The target was a DUF6265 domain-containing protein from Flavobacterium aquatile, possibly only one domain of the full sequence; DUF marks a domain of unknown function. No laboratory measurements entered this work: the structures and the binding outcomes alike were computed.

Target sequence: MFILFSILQSCKNKSQIEEANWFIGDWENASDEGSFREIWTKKNDSVYSGLSIVVIEQDTVFYENVSLEQKNDSVFYNVSVKGQNKDQAVSFYLTSSDNDKLVFENPNHDYPSKITYSKVSKDSIVAEIFGLKDGKKITESFPMSRKQ

The site was a face of β-strands edged by loops. Its strands offered the target's nonpolar Phe36, Val54, Ile56, Phe62, Ile129 and Phe142, interspersed with the acidic Glu38, Glu64 and Glu140. Around them lay loop residues, including Glu33, Gln84, His109, Asp110 and Tyr111.

The binder was a 94-residue minibinder.

Starting sequence: MKEKKQISAKTLYSIIKRALKFSDEEIRELLEEYNKEIVLGAIASDMKKKSRNPELKKKLEKLIKKARKGEVDDKDVEELIEYMRELKEELKRR

The predicted pose of the binder on its target:
Amino acid sequence: MFILFSILQSCKNKSQIEEANWFIGDWENASDEGSFREIWTKKNDSVYSGLSIVVIEQDTVFYENVSLEQKNDSVFYNVSVKGQNKDQAVSFYLTSSDNDKLVFENPNHDYPSKITYSKVSKDSIVAEIFGLKDGKKITESFPMSRKQ
Amino acid sequence: MKEKKQISAKTLYSIIKRALKFSDEEIRELLEEYNKEIVLGAIASDMKKKSRNPELKKKLEKLIKKARKGEVDDKDVEELIEYMRELKEELKRR
Repeated sequence: MFILFSILQSCKNKSQIEEANWFIGDWENASDEGSFREIWTKKNDSVYSGLSIVVIEQDTVFYENVSLEQKNDSVFYNVSVKGQNKDQAVSFYLTSSDNDKLVFENPNHDYPSKITYSKVSKDSIVAEIFGLKDGKKITESFPMSRKQ
Repeated sequence: MKEKKQISAKTLYSIIKRALKFSDEEIRELLEEYNKEIVLGAIASDMKKKSRNPELKKKLEKLIKKARKGEVDDKDVEELIEYMRELKEELKRR
């Protein structure tokens, strides 16, 4: 039983990163203060590349590189910013997934320690970040609409 | 000296949206916790957008330029806080 399950899983193991195929696109949250934009593209079968941008009026005031990277049976959400952490990424690993929600965690990080993406529809998603600040649980939500 | 946390675009966007609701001490804590050039620069940019006072806009632009050069010091942090008080008073008069 156990050997047969392992063989079937090895031969039929789909990439877990494909559960994030609905990330692909250009997403925006706009407000009076500015906009937050997230742009995801598929680089290859193991890597989806992203760019997160904060815009105030016509100026990009901040951007970061994000990526989803599958290494063996693990999927990592990587965030890097030039000039922060010696340009090295901070990584969150996929701990839970289903058709409508992906959960990424980094227990060594106080805030955020968890990032989730929830699919509301083909054109609407919600990113959320979670963590502890001064011992209090903080949750922040970033609903985004697909730009055409 | 405490190591700075990496700030994400999401966290920075949230800070910008709430900036005028933070106390002076909360602003100081954010600037100690995260890269102060990034956070101060973004808050100053938001404040410059919101102000209609040309002199305050000029002061904020100087802070933004220092932030872009990586030249923020403790005096700039206190100036940001002072300018935030000026902006809050401006907004109350509208």

In the starting model, the binder's first helix did most of the work. Ala9 sat among the target's Phe36, Ser52, Phe62 and Glu64, and its backbone hydrogen-bonded to Glu64. Lys10 paired with the acidic Glu38, Leu12 rested on Phe62, and Tyr13 combined ring contacts with hydrogen bonds near Asn29 and Ser31. Just before the helix, Gln6 and Ile7 met Gln84 and Phe62. From the third helix, Ile38 and Lys49 added contacts. This design was the first reference, and each variant was compared with the reference standing at the time.

The first variant carried two mutations, Gln6 to Asn and Ala9 to Leu. It was predicted to bind far less strongly than the reference, which stayed in place. Gln6 had lain against the target's Gln84, and Ala9 had filled a small space between Phe36, Ser52, Phe62 and Glu64. The model gave no reliable placement for either new side chain, so the contacts could not explain the result or divide it between the two mutations.

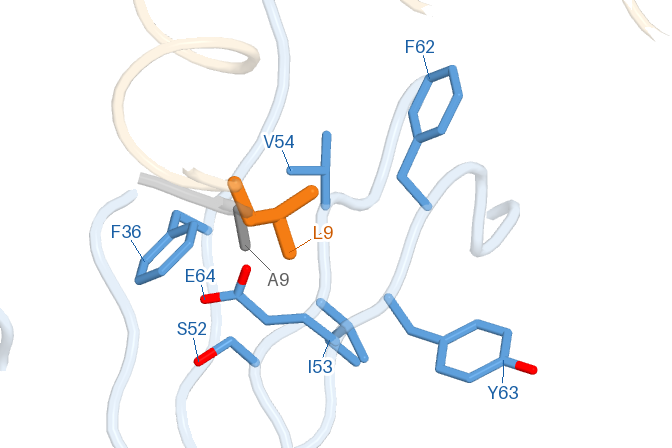
Ala9 to Leu in close-up, with the old side chain in gray, the new one in orange, and the target's Phe36, Ser52, Ile53, Val54, Phe62, Tyr63 and Glu64 in blue. The close-ups each come from a single predicted structure, whose polar contacts are dashed; only those that persist from model to model count as bonds in the text.

Next came Glu33 to Lys, on the binder's second helix. With this mutation adopted, the target should be held about as tightly as before; the reference was kept. The binder's Glu33 had formed a salt bridge with the target's Lys133. The new lysine carried the same charge as Lys133 and had almost no contact with it. Since losing the salt bridge made little predicted difference, it had probably contributed little to binding.

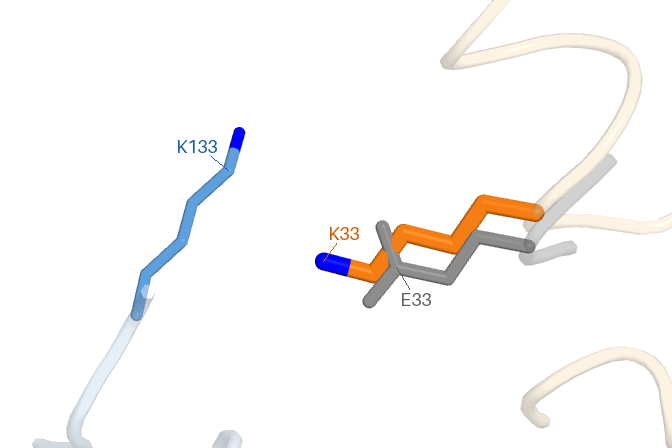
Glu33 to Lys in close-up, with the target's Lys133.

Two neighbors on the first helix were then changed together, Tyr13 to Pro and Ser14 to Thr. For this variant, the interface with the target was predicted to bind worse, and the reference did not change. Tyr13 had hydrogen-bonded to the target's Asn29 and Ser31 while its ring lay against Phe36 and Val54. Pro13 kept Val54 and met Phe142, but it had no hydroxyl or aromatic ring with which to replace the rest. Thr14 touched Glu140 without the hydrogen bond Ser14 had made. The loss of Tyr13's polar contacts probably mattered, though the two mutations were not separated.

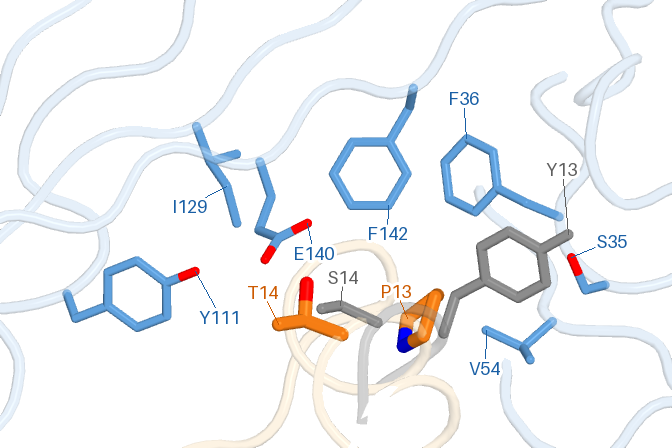
Tyr13 to Pro and Ser14 to Thr in close-up, with the target's Ser35, Phe36, Val54, Tyr111, Ile129, Glu140 and Phe142.

Gln6 to Thr was tried alone, in the loop before the first helix. When it was applied, the strength of contact with the target should have persisted essentially unchanged, so the reference stood. Gln6 had touched the target's Gln84; Thr6 touched Gln84 and the adjacent Asn85. One small polar contact had been exchanged for another, which probably explains the similar result.

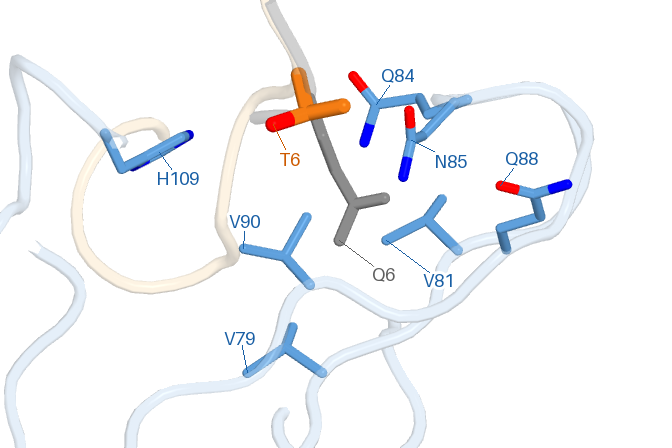
Gln6 to Thr in close-up, with the target's Val79, Val81, Gln84, Asn85, Gln88, Val90 and His109.

Thr11 to Val followed, on the first helix. Carrying it, the binder was probably stronger than the running best, and this variant became the new reference. Thr11 had made only slight contact with the target's Tyr111 and Ile129, whereas Val11 settled against Tyr111. A nonpolar side chain probably suited that aromatic neighbor better than threonine's hydroxyl did. Elsewhere, the binder's Ser45 now touched Ile56, and its Arg68 formed a salt bridge with Asp59, so the gain may not have come from position 11 contacts alone.

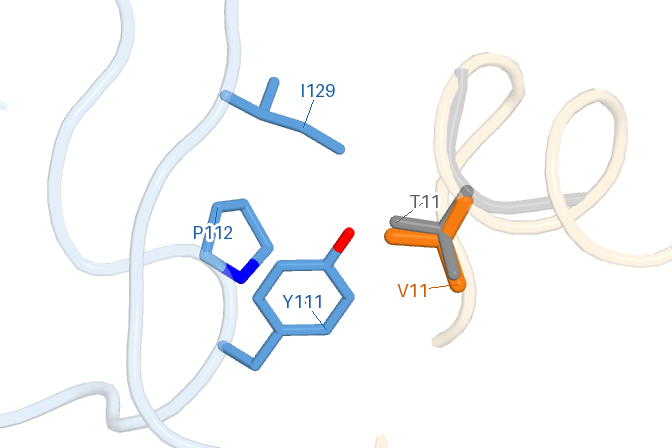
Thr11 to Val in close-up, with the target's Tyr111, Pro112 and Ile129.

The next variant combined Gln6 to Glu with Val11 to Thr, the latter restoring the original residue. Together they were predicted to be detrimental to binding the target, and the reference with Val11 was retained. Glu6 exchanged the contact with Gln84 for a hydrogen bond to the target's His109. Thr11 lost the firmer contact with Tyr111, and Tyr13 lost its contacts with Gly34. Undoing the favorable Thr11 to Val change probably accounted for at least part of the decline; the effect of Glu6 itself remained unknown.

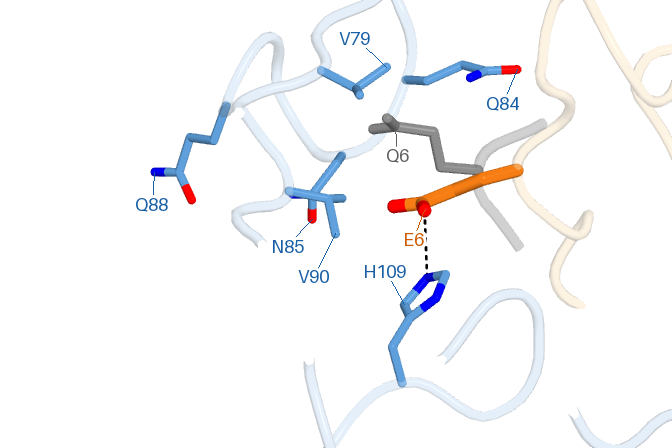
Gln6 to Glu in close-up, with the target's Val79, Gln84, Asn85, Gln88, Val90 and His109.

Lys10 to Arg kept a positive charge in the middle of the site. This variant was predicted to bind less strongly, and the reference was unchanged. Lys10 had touched the target's Phe36, Ile129 and Phe142, paired with Glu38, and hydrogen-bonded to Tyr77 and Tyr117. Arg10 kept every one of those contacts, so they did not explain the decline. Arginine's larger head group may have fitted less well among these residues, but that is only an inference.

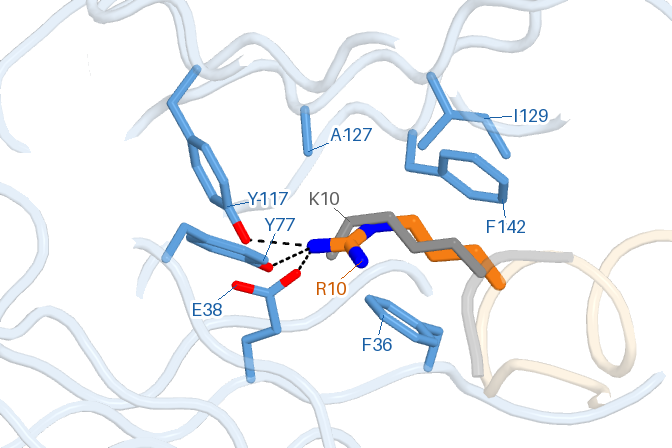
Lys10 to Arg in close-up, with the target's Phe36, Glu38, Tyr77, Tyr117, Ala127, Ile129 and Phe142.

Ala9 to Phe was then paired with Leu30 to Glu. Should both be adopted, the target was expected to be held far more weakly, so neither was carried forward. Phe9 kept the backbone hydrogen bond to Glu64 and touched more of the target than Ala9 had, adding Glu38 and Val54. Leu30 had no steady target contact, while Glu30 formed a salt bridge with Lys133. The added contacts did not improve the prediction. Phenylalanine may have been too large for alanine's place, although the pair left some doubt.

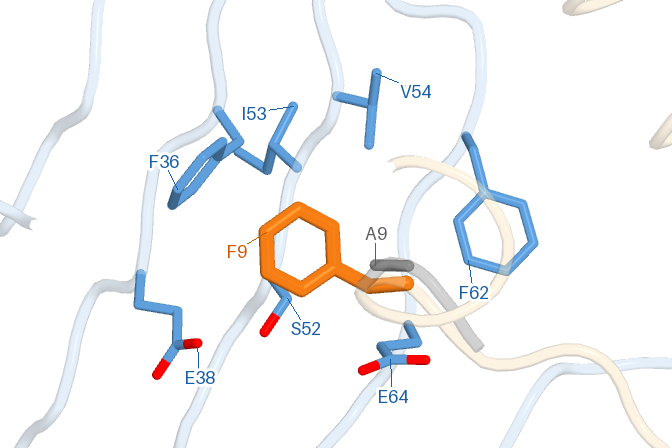
Ala9 to Phe in close-up, with the target's Phe36, Glu38, Ser52, Ile53, Val54, Phe62 and Glu64.

Ala9 to Phe returned in the next variant, now with Gln6 to Tyr. For this variant, the interface was predicted to bind far worse, and the reference stayed as it was. Tyr6 reached well beyond Gln84, to the target's Val79, Val81, Val90 and His109. Phe9 again added contacts, including Ile53 and Val54, but the binder's Ile7 lost Phe62 and Tyr13 lost Gly34 and Ser35. Bulk at position 9 had now accompanied two large declines, which suggests crowding there. Whether Tyr6 helped or hurt could not be told.

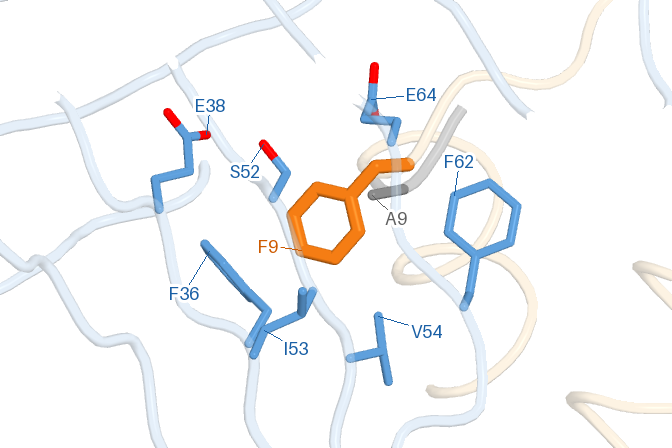
Ala9 to Phe in close-up, with the target's Phe36, Glu38, Ser52, Ile53, Val54, Phe62 and Glu64.

On the third helix, Lys49 to Thr was tested alone. When it was applied, the strength of contact with the target should have persisted nearly unchanged, and the reference was kept. Lys49's side chain had hydrogen-bonded to the backbone of Asp32 and lain against Ile56 and Glu57. The shorter Thr49 kept only Glu57. The salt bridge from Arg68 to Asp59 and Tyr13's contact with Gly34 disappeared as well. These contacts together probably contributed little.

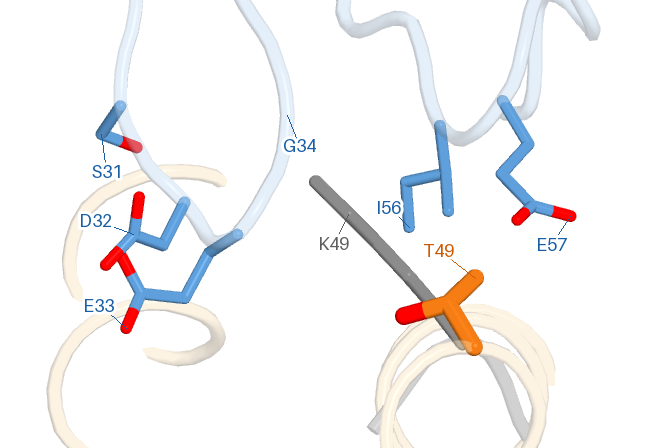
Lys49 to Thr in close-up, with the target's Ser31, Asp32, Glu33, Gly34, Ile56 and Glu57.

Leu12 to Lys and Lys50 to Met were tried together. Carrying them, the binder was probably far weaker than the running best, which remained the reference. Leu12 had rested on the target's Phe62, and Lys50 had formed a salt bridge with the target's Glu33. Neither replacement could be placed with confidence. A charged side chain would be a poor match for Phe62, which may explain part of the loss, but the mutations were not separated.

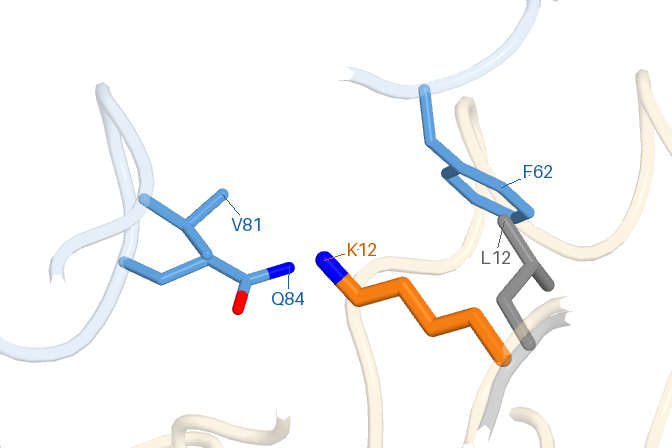
Leu12 to Lys in close-up, with the target's Phe62, Val81 and Gln84.

The next pair was Ile16 to Arg and Ile38 to Phe. Applied to this binder, they were predicted to be detrimental to binding the target, and the reference held. Ile16 had touched the target's Glu33 and Ile56; Arg16 instead formed a salt bridge with Glu33. Phe38 kept Ile38's contact with Phe62 and added Val81 and Gln84. Meanwhile, Lys50 lost its own salt bridge with Glu33, so the new charge pairing probably brought little net gain. The share of each mutation stayed unresolved.

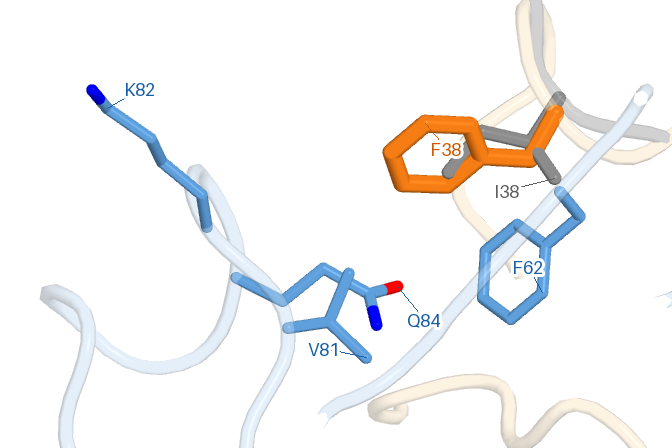
Ile38 to Phe in close-up, with the target's Phe62, Val81, Lys82 and Gln84.

Ala9 to Leu was now tested without a partner. This variant was predicted to bind far less strongly, and the reference kept its alanine. Leu9 retained all of Ala9's contacts, including the backbone hydrogen bond to Glu64, and added Ile53, Val54 and Tyr63. The binder lost Tyr13's contact with Gly34 and the Arg68 salt bridge, but Lys49 to Thr had lost both with little predicted effect. The likelier reason was size: the space beside Phe36 and Phe62 seemed to suit a small side chain.

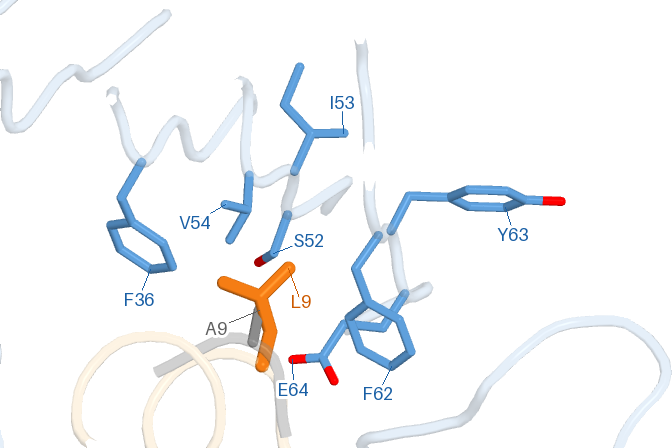
Ala9 to Leu in close-up, with the target's Phe36, Ser52, Ile53, Val54, Phe62, Tyr63 and Glu64.

Ser45 to Thr, on the third helix, was next. With this mutation adopted, the target should be held about equally tightly, and the reference was not replaced. Ser45 had touched the target's Ile56; Thr45 touched Ile56 and Val61. Gln6 also gained contact with Val81 and Val90, while Arg68 lost its salt bridge with Asp59. The extra methyl group was probably tolerated without adding much.

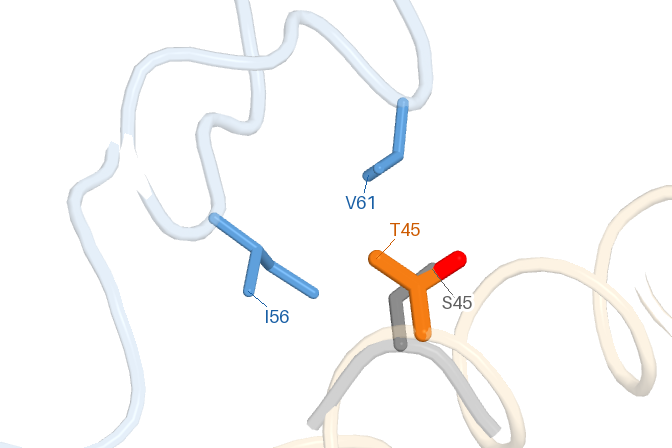
Ser45 to Thr in close-up, with the target's Ile56 and Val61.

Leu12 to Gln then tested position 12 by itself. For this variant, the interface was predicted to bind far worse, so Leu12 stayed in the reference. Gln12 still touched Phe62, as Leu12 had. Tyr13 shifted from Gly34 toward Asn29, and Ser14 hydrogen-bonded to Glu140. Contact alone evidently did not preserve predicted binding; a polar side chain was probably a poor substitute for leucine against the nonpolar ring of Phe62.

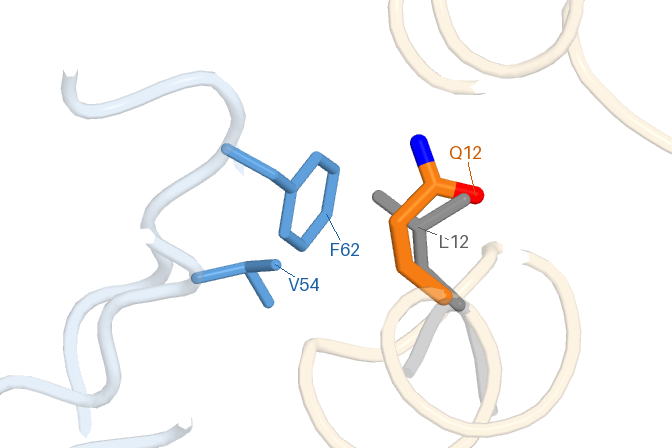
Leu12 to Gln in close-up, with the target's Val54 and Phe62.

Lys5 to Arg changed the loop while keeping its positive charge. When it was applied, the strength of contact with the target should have persisted with little change, and the reference remained. Lys5 had made only slight contact with the target's Gln84, whereas Arg5 formed a salt bridge with Asp110. This pairing of opposite charges probably added little at the edge of the interface.

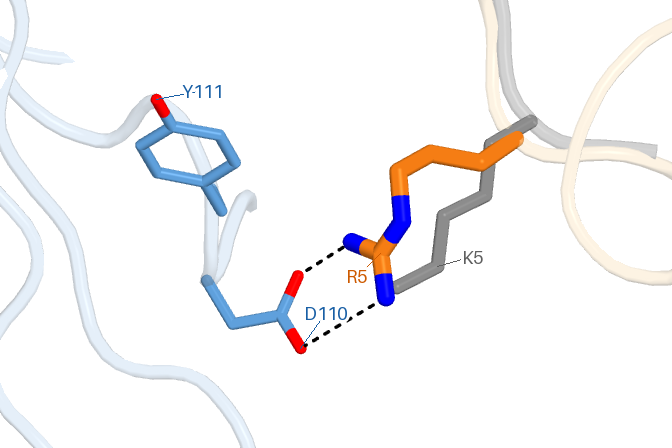
Lys5 to Arg in close-up, with the target's Asp110 and Tyr111.

Another variant joined Gln6 to Phe with Lys49 to Ala. Carrying both, the binder was probably stronger than the running best, and it became the reference. Gln6 had touched only Gln84; Phe6 reached Val79, Val81, Gln84, Asn85, Val90 and His109. Ala49 gave up Lys49's hydrogen bond and its contact with Ile56, but touched the target's Glu33 and Glu57. Phe6 probably helped by offering a large nonpolar surface to the valines. Lys49 to Thr had changed little, yet Lys49 to Ala was never tested alone, so the credit could not be settled.

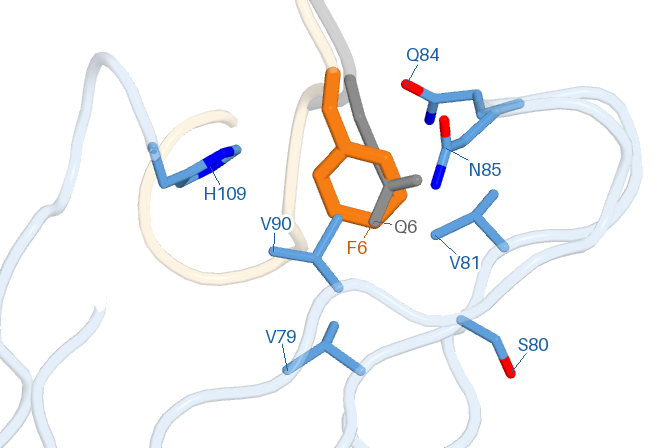
Gln6 to Phe in close-up, with the target's Val79, Ser80, Val81, Gln84, Asn85, Val90 and His109.

The overall best was therefore the starting design with three mutations: Gln6 to Phe, Thr11 to Val and Lys49 to Ala. It was predicted to bind better than the starting design, and its modelled interface was confident.

Final sequence: MKEKKFISAKVLYSIIKRALKFSDEEIRELLEEYNKEIVLGAIASDMKAKSRNPELKKKLEKLIKKARKGEVDDKDVEELIEYMRELKEELKRR

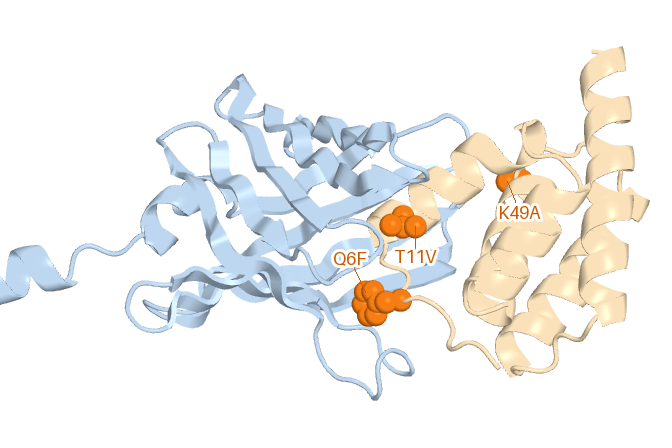
The whole final complex, with the target in pale blue, the binder in pale orange, and the side chains that differ from the start shown as orange spheres.

For this target, the predictions favored a closely fitted first helix, with different demands at each position. Position 9 called for alanine: leucine alone was far worse, and both variants with phenylalanine also fell far behind, despite extra contacts. Position 12 called for nonpolar leucine against Phe62; glutamine alone was far worse, and lysine did no better in its pair. At position 11, valine was favored over threonine beside Tyr111. Lysine was preferred to arginine at position 10, although the contacts did not show why. Tyr13 appeared worth keeping for its mix of ring contacts and hydrogen bonds, but its replacement was tested only alongside a change at Ser14.

The loop at position 6 could probably use a large aromatic side chain to cover Val79, Val81 and Val90. Phenylalanine belonged to a favorable pair, while tyrosine appeared only with the unfavorable Phe9, so neither was isolated. The edges were more forgiving: single changes at positions 5, 33, 45 and 49 made little predicted difference, even when salt bridges or hydrogen bonds came or went. The predictions thus favored protecting the small residue at 9 and the nonpolar one at 12, adding nonpolar surface where the target had room for it, and not assuming that a longer list of contacts makes for a better predicted binder.